Student: This site on a RelE/ParE family toxin from Algoriphagus mixes acidic and greasy side chains on helices with a stretch of strand. How can a 93-residue minibinder cover it, when burying polar groups costs them their bonds to water?

The target sequence is MAIQTLQETVNFLRNSWNDGIVDKFYDLVDQKIDRVQDNPNIGFKVKNSQIRRILVHPNISLFYVSKSTQIKILLIWDNRQDPKDLNEKLKNQE

The binder starts as SRELRRETAELARRVREILRAKGFRVRFRFYIAEKASGPYARVLFVIAPPGAPFIGPRATIVRYTVRAGKLPSAEEVVESLLEAKREGLRLLQ

Structure prediction before any mutation:
């Protein structure tokens, strides 16, 4: 059922073992990558950085940078997690 | 186009086998689309080191485009994916 698969994707962000959920999640990611590729500026800038943020799913963010003609995907993040962990992970990506 | 779909699936599976033999965890999905220049397949590969989840900061997402009549070898695709991984994601053509 669609509700079950979406919730399972959100619930398993830390542990991505269910092949069906992973496949559906990356379908959503691929759709967003197409939009970002068409217009890299649609994501919101993270304060004081070149990193941009866009929602892949209501509770899931994709963080990326745009360099010249390249898009570098830095992090896929469940927004319900501790924001301090997010800041730490983004620093490790540069 | 059924032939492009079949050829893309075989290519992606072989790319996955080669990358797995190099120690990576690998998944892929693809779809067929149409543009003025003809049909193409777009393959999204997800590559992670041992022990890392496919959804997380250690997973590398790389897209590769396969066009009808211009099917690359699996080895060419693997080299392109590893170069993109090393240099950050590039939307591979």
């Amino acid at each position: 059922m669609a509700i079950q698969t979406l919730q399972e994707t959100v619930n398993f962000l830390r542990n991505s073992w269910n092949d069906g959920i992973v496949d559906k999640f990356y379908d959503l990611v691929d759709q967003k990558i197409d939009r970002v590729q068409d217009n890299p500026n649609i994501g919101f800038k993270v304060k004081n950085s070149q990193i941009r943020r866009i929602l892949v799913h209501p509770n899931i963010s994709l963080f990326y940078v745009s360099k010249s003609t390249q898009i570098k995907i830095l992090l896929i993040w469940d927004n319900r997690q501790d924001p301090k962990d997010l800041n730490e992970k983004l620093k490790n990506q540069e | 186009s059924r032939e492009l779909r079949r050829e893309t699936a075989e290519l992606a599976r072989r790319v996955r086998e080669i990358l797995r033999a190099k120690g990576f965890r690998v998944r892929f999905r693809f779809y067929i689309a149409e543009k003025a220049s003809g049909p193409y397949a777009r393959v999204l590969f997800v590559i992670a080191p041992p022990g890392a989840p496919f959804i997380g900061p250690r997973a590398t997402i790389v897209r590769y485009t396969v066009r009808a009549g211009k099917l690359p070898s699996a080895e060419e695709v693997v080299e392109s994916l590893l170069e993109a991984k090393r240099e950050g994601l590039r939307l591979l053509q």

Tutor: We can only ask what the models suggest, since every structure and binding effect here is computed and no binder has been made or tested. Each variant is compared with the template, the best binder so far. The starting design has no reliable placement on the target.

Student: Then there are no old contacts to consult. What about Y40→V in the binder's second strand with A84→W in its second helix?

Tutor: Predicted affinity rises sharply, and this becomes the template. W84 lies against target K72, I73 and L74 and hydrogen-bonds to the I73 backbone. V40 makes no lasting contact, but could act through the fold, so neither substitution can take sole credit.

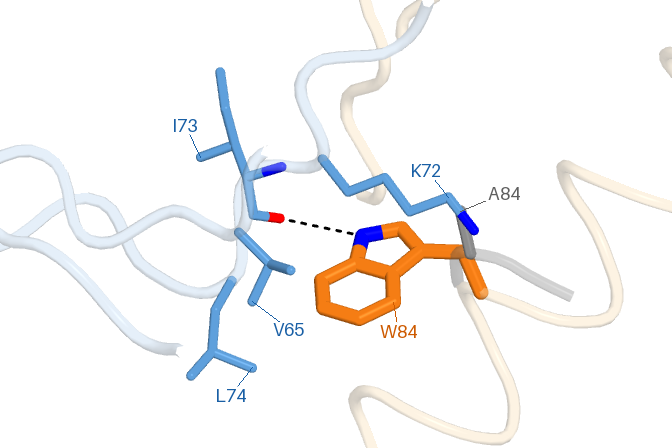
A84→W near target K72, I73 and L74, with the designs superimposed, the old side chain gray, the new one orange and target residues blue. Each close-up shows one of several predicted models, with close polar atoms joined by dashes; the text counts only contacts that most of the models share.

Student: Take R25→E, F54→N and R63→A. Binder R25 touches target W17, and loop residue F54 meets target V22 and Y26. R63, in the third strand, forms salt bridges with target D30 and D34, touches I33, hydrogen-bonds to Q37 and pairs backbones with I71.

Tutor: The variant ranks far worse and cannot be placed reliably. Losing R63's charge pairing is a plausible cause, though the other substitutions remove contacts too.

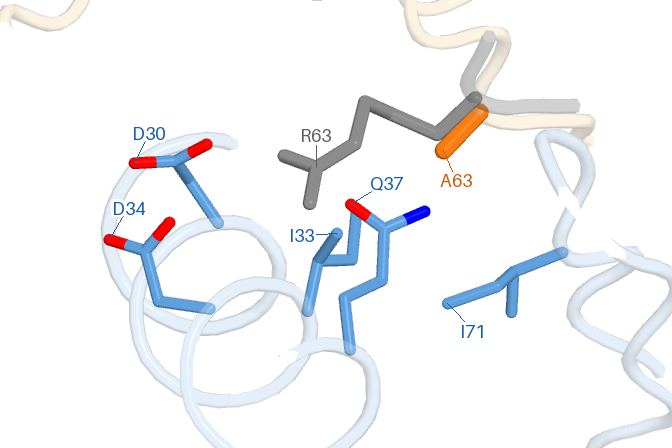
R63→A with target D30, I33, D34, Q37 and I71.

Student: And R63→V, Y64→P and W84→S? Besides the R63 and W84 contacts, these involve Y64, which rests against target Q70.

Tutor: The modelled interface deteriorates badly, leaving no dependable pose. Valine cannot form salt bridges, and proline tends to disrupt strands. Either could contribute.

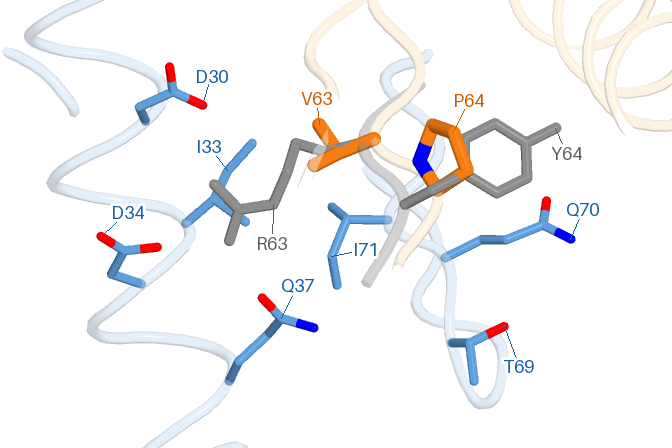
R63→V and Y64→P near target D30, D34, Q70 and I71, with the designs superimposed.

Student: What about P57→L, R63→Q and L91→R? P57 is in a loop without lasting target contact, R63 meets the aspartates, and helical L91 touches target L74 and Q93.

Tutor: This comes out far behind in the prediction, with its placement uncertain. Glutamine can hydrogen-bond but lacks arginine's charge, while R91 puts a charge where leucine met leucine. Their effects cannot be separated.

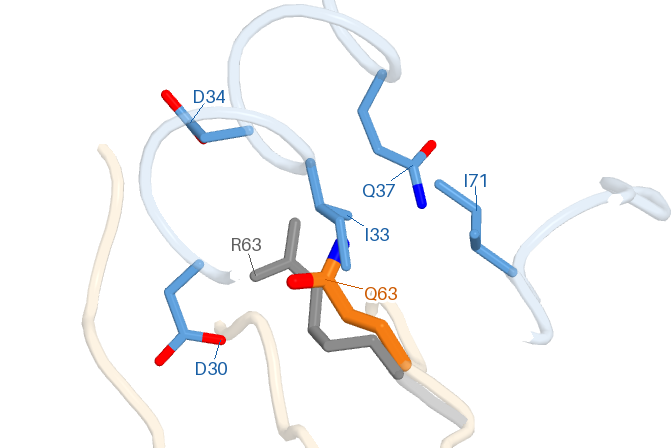
R63→Q with target D30, I33, D34, Q37 and I71.

Student: Consider R27→N with G51→V. R27, in the first strand, pairs with target D19 and D23 and touches V22. Loop residue G51 grazes target W17.

Tutor: Predicted affinity falls steeply, and no clear pose emerges. Asparagine is short and neutral, probably a poor partner for those acids, though valine might also strain the loop.

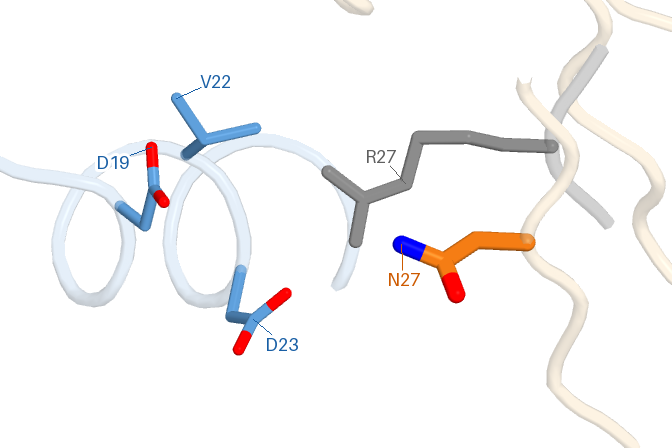
R27→N with target D19, V22 and D23.

Student: What does S80→A do alone? This serine in the second helix hydrogen-bonds to target Q70.

Tutor: It ranks much worse, and the binder loses its defined placement. Only a hydroxyl is removed, which suggests that its hydrogen bond helps position the helix.

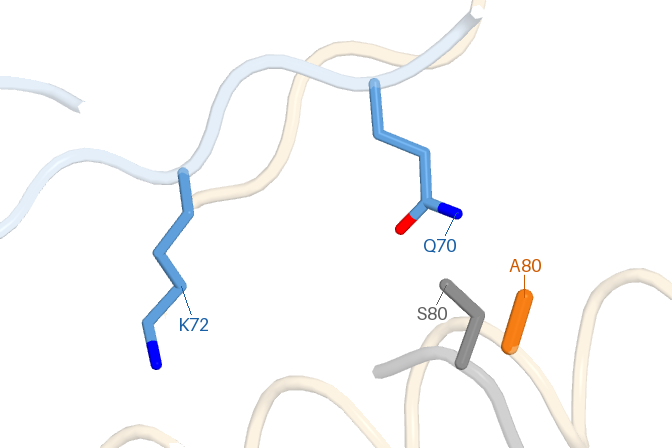
S80→A with target Q70 and K72.

Student: How about F28→S, Y31→R and G56→S? Y31, in the first strand, touches target D30 and hydrogen-bonds to D34. Neither F28 in that strand nor G56 in the loop holds a target contact.

Tutor: The modelled interface improves, and all three substitutions enter the template. R31 forms salt bridges with target D30 and D34, S56 brushes I76, and S28 still has no lasting partner. Binder I55 also reaches target F12. Charge matching is an attractive explanation, but R31 is not tested alone.

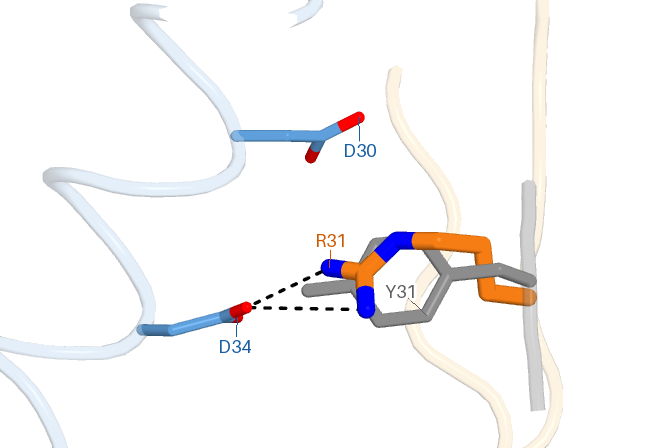
Y31→R with target D30 and D34.

Student: What happens with W84→A? The tryptophan covers target K72, I73 and L74 and bonds to the I73 backbone.

Tutor: Predicted affinity increases, so alanine returns to the template. A84 touches only target K72, but binder E83 gains a salt bridge with K72, E87 reaches target L74, and L91 reaches target I51. Binder R31 loses its bridge to target D30, and R42 loses a packing contact with D34. The smaller side chain may let the helix settle better along its length. Evidently this template does not need the tryptophan.

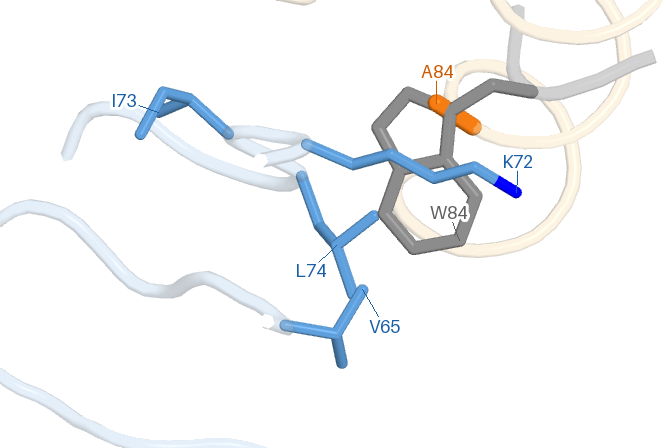
W84→A with target V65, K72, I73 and L74.

Student: And R90→E, in the same helix? R90 has no persistent target partner.

Tutor: Predicted affinity is essentially unchanged, and the template stays. E90 has no partner either, which probably explains why reversing the charge is tolerated.

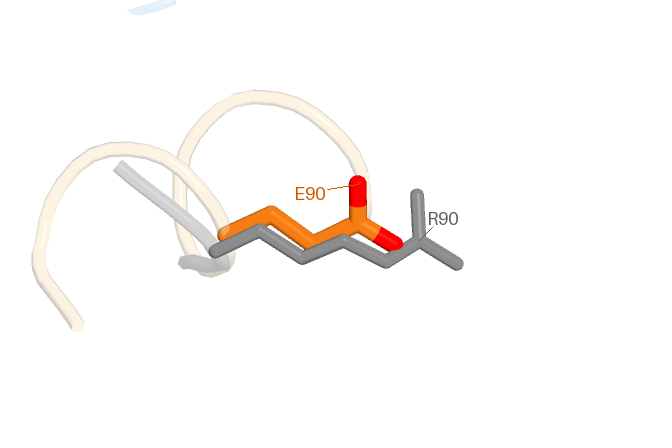
R90→E, with no target residue near enough to show.

Student: What does S80→A do in the current template, where serine still bonds to target Q70?

Tutor: Predicted affinity decreases greatly. A80 only skims Q70, and the pose shifts. Binder R25 loses target W17 and R29 loses its packing against target Y26 and D27, although R31 regains target D30. The hydroxyl seems to steady distant parts of the interface too.

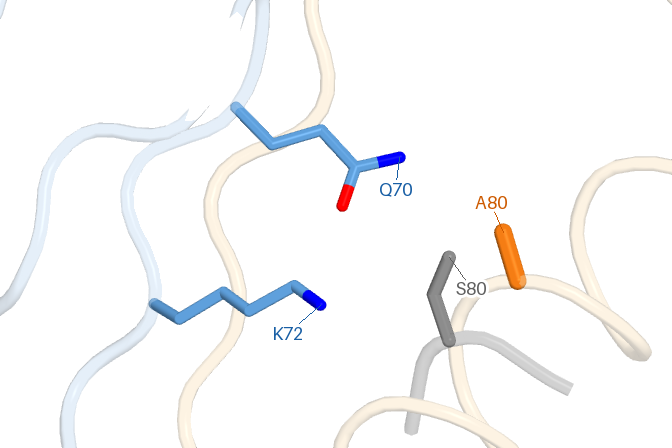
S80→A with target Q70 and K72.

Student: Take F54→Y, I55→Y and Y64→K. F54 touches target V22, and its backbone bonds to Y26. Its loop neighbor I55 nestles among target F12, S16, I21, V22 and F25. Y64 lies against target Q70 and now hydrogen-bonds to it.

Tutor: The variant comes out well behind in the prediction, without a trustworthy pose. Tyrosine may be too bulky and polar for the greasy patch around binder I55, but the other substitutions could share the blame.

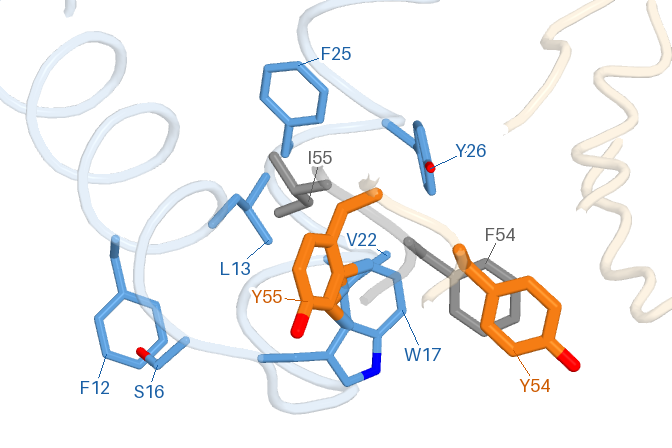
F54→Y and I55→Y with target F12, S16, W17, V22, F25 and Y26.

Student: What about Y64→H alone, at that same contact with target Q70?

Tutor: It ranks about level, so tyrosine stays. H64 still lies against Q70 but lacks the hydrogen bond. That bond appears dispensable when a ring remains, unlike the one from binder S80.

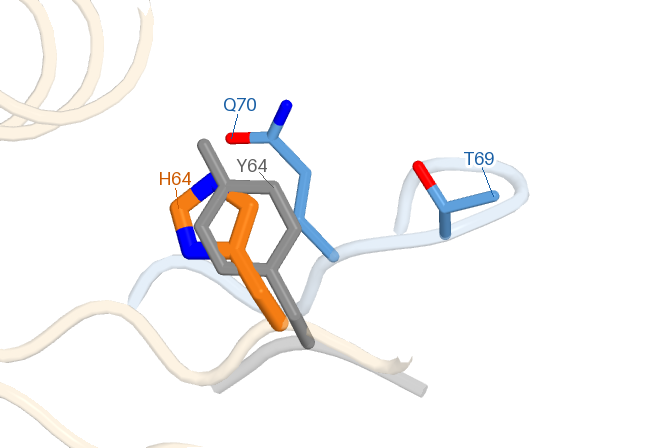
Y64→H with target T69 and Q70.

Student: And L44→M? This leucine in the second strand touches target Y26.

Tutor: The prediction hardly moves, and the template keeps leucine. M44 reaches target V29 and D30 as well as Y26. Binder R31, R58 and L91 gain contacts with target D30, Q93 and F63 respectively, while I55 loses target I21 and L92 loses its backbone bond to target K89. The gains and losses may cancel.

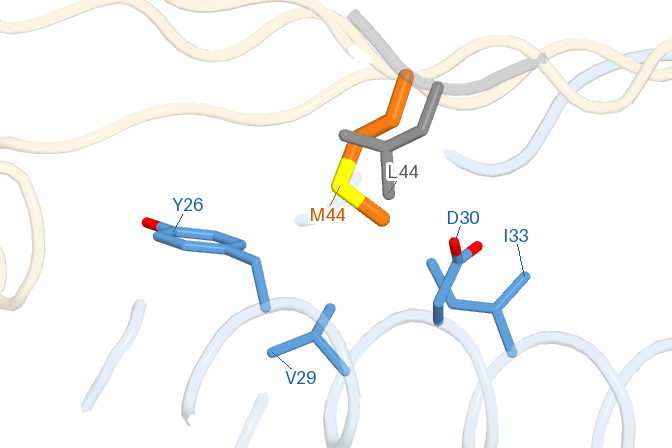
L44→M with target Y26, V29, D30 and I33.

Student: Consider I55→H, V62→I and L91→I. I55 sits in the greasy patch, V62 in the third strand touches target Q70 and K72, and L91 fits among target I51, L74, L75 and L90.

Tutor: Predicted affinity falls a long way, and the pose becomes unreliable. Polar histidine probably suits that patch poorly. The isoleucines also change shape at packed positions, so the cause stays open.

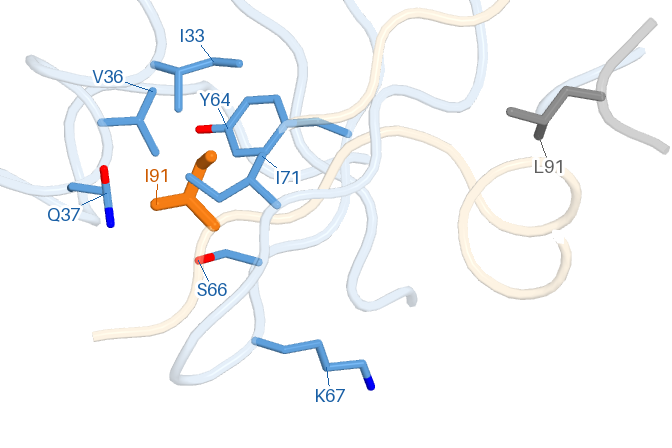
L91→I near target I33, V36, Q37 and I71, with the variant overlaid on the template's pose.

Student: What if S80→A and R90→E come together? S80 bonds to target Q70, and R90 has no partner.

Tutor: The pair ranks far worse. A80 makes only glancing contact with Q70, and E90 remains unengaged. Given each substitution's result alone, the missing hydroxyl is the likely cause.

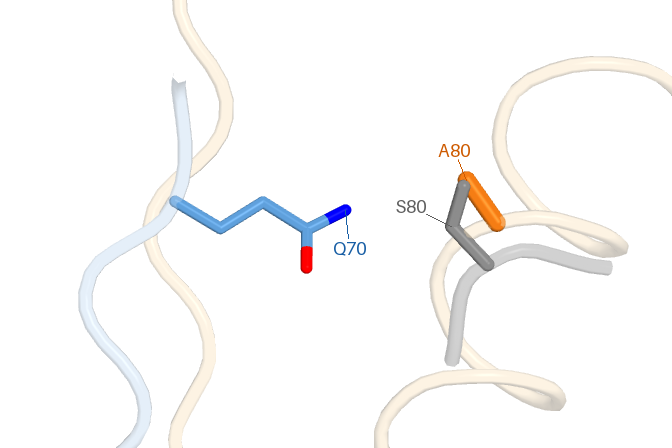
S80→A beside target Q70, with the designs superimposed.

Student: And R58→G with S80→A? Loop residue R58 has no regular target contact, while S80 has its bond to Q70.

Tutor: The modelled interface deteriorates severely, and no convincing placement remains. S80→A is costly enough alone that this says little about glycine.

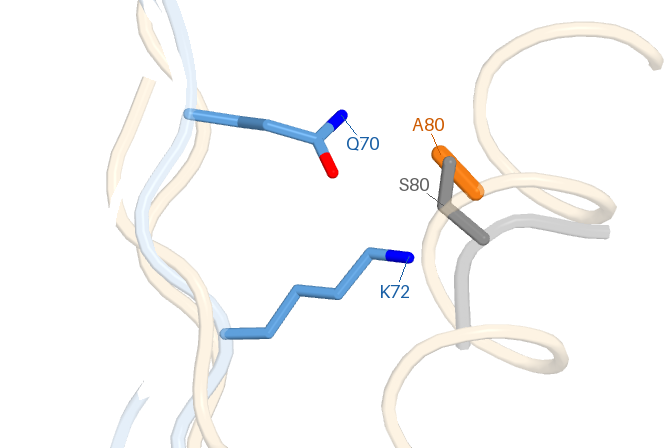
S80→A near target Q70 and K72, with the designs superimposed.

Student: What about V62→Y, where valine rests against target Q70 and K72?

Tutor: Predicted affinity decreases sharply. Y62 keeps those contacts and adds a hydrogen bond to Q70, and binder R31 regains target D30. However, binder R29 loses its packing against target Y26 and D27, and I55 loses target I21. The larger ring may nudge the binder out of its best fit.

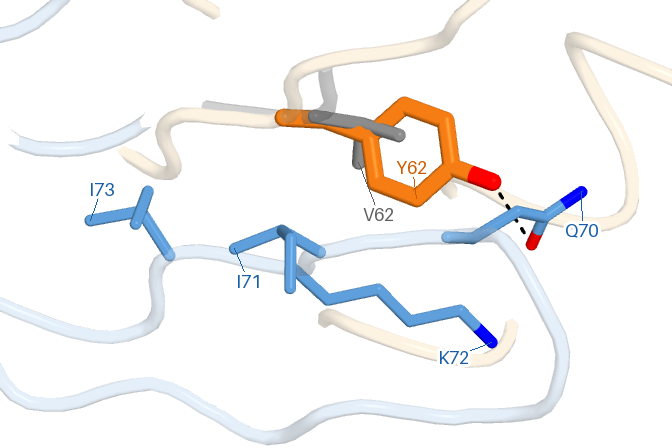
V62→Y with target Q70, I71, K72 and I73.

Student: Which design is best overall, and what does this target want?

Tutor: The best carries F28→S, Y31→R, Y40→V and G56→S, with alanine back at 84. It ranks far better than the start and has a confidently predicted interface.

Its sequence is SRELRRETAELARRVREILRAKGFRVRSRFRIAEKASGPVARVLFVIAPPGAPFISPRATIVRYTVRAGKLPSAEEVVESLLEAKREGLRLLQ

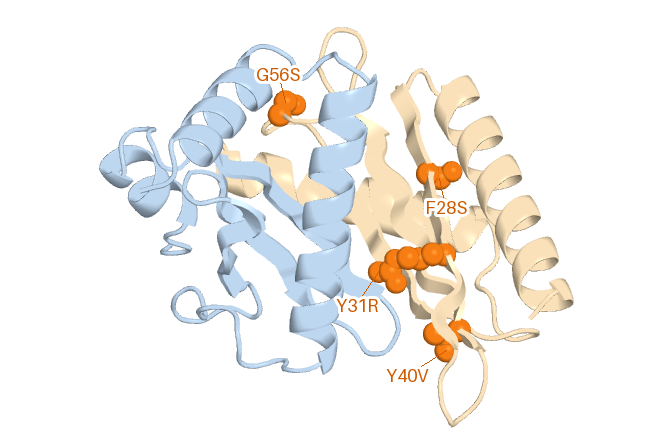
The whole final complex, with the target pale blue, the binder pale orange and side chains that differ from the start as orange spheres.

Tutor: The predictions favor arginines facing the acidic helix: binder R27 at target D19 and D23, R29 at D27 and D30, R63 at D30 and D34, and R31 and R42 at D34. They favor nonpolar side chains on the greasy patches, with binder F54 and I55 around target V22, L44 and V46 on Y26, and L91 and L92 around L75. Support for these preferences comes mostly from contacts and combined substitutions. Binder I61, R63 and T65 pair backbones with target I73, I71 and T69, so that stretch should stay a regular strand, probably without proline.

The clearest evidence lies around target Q70 and K72, where the predictions favor serine's hydroxyl at binder position 80, compact valine at 62 and small alanine at 84. Binder position 64 tolerates histidine, 44 methionine and 90 a reversed charge. Avoid removing the S80 hydroxyl, stripping charge from the interface arginines, or adding bulk merely to gain a local contact.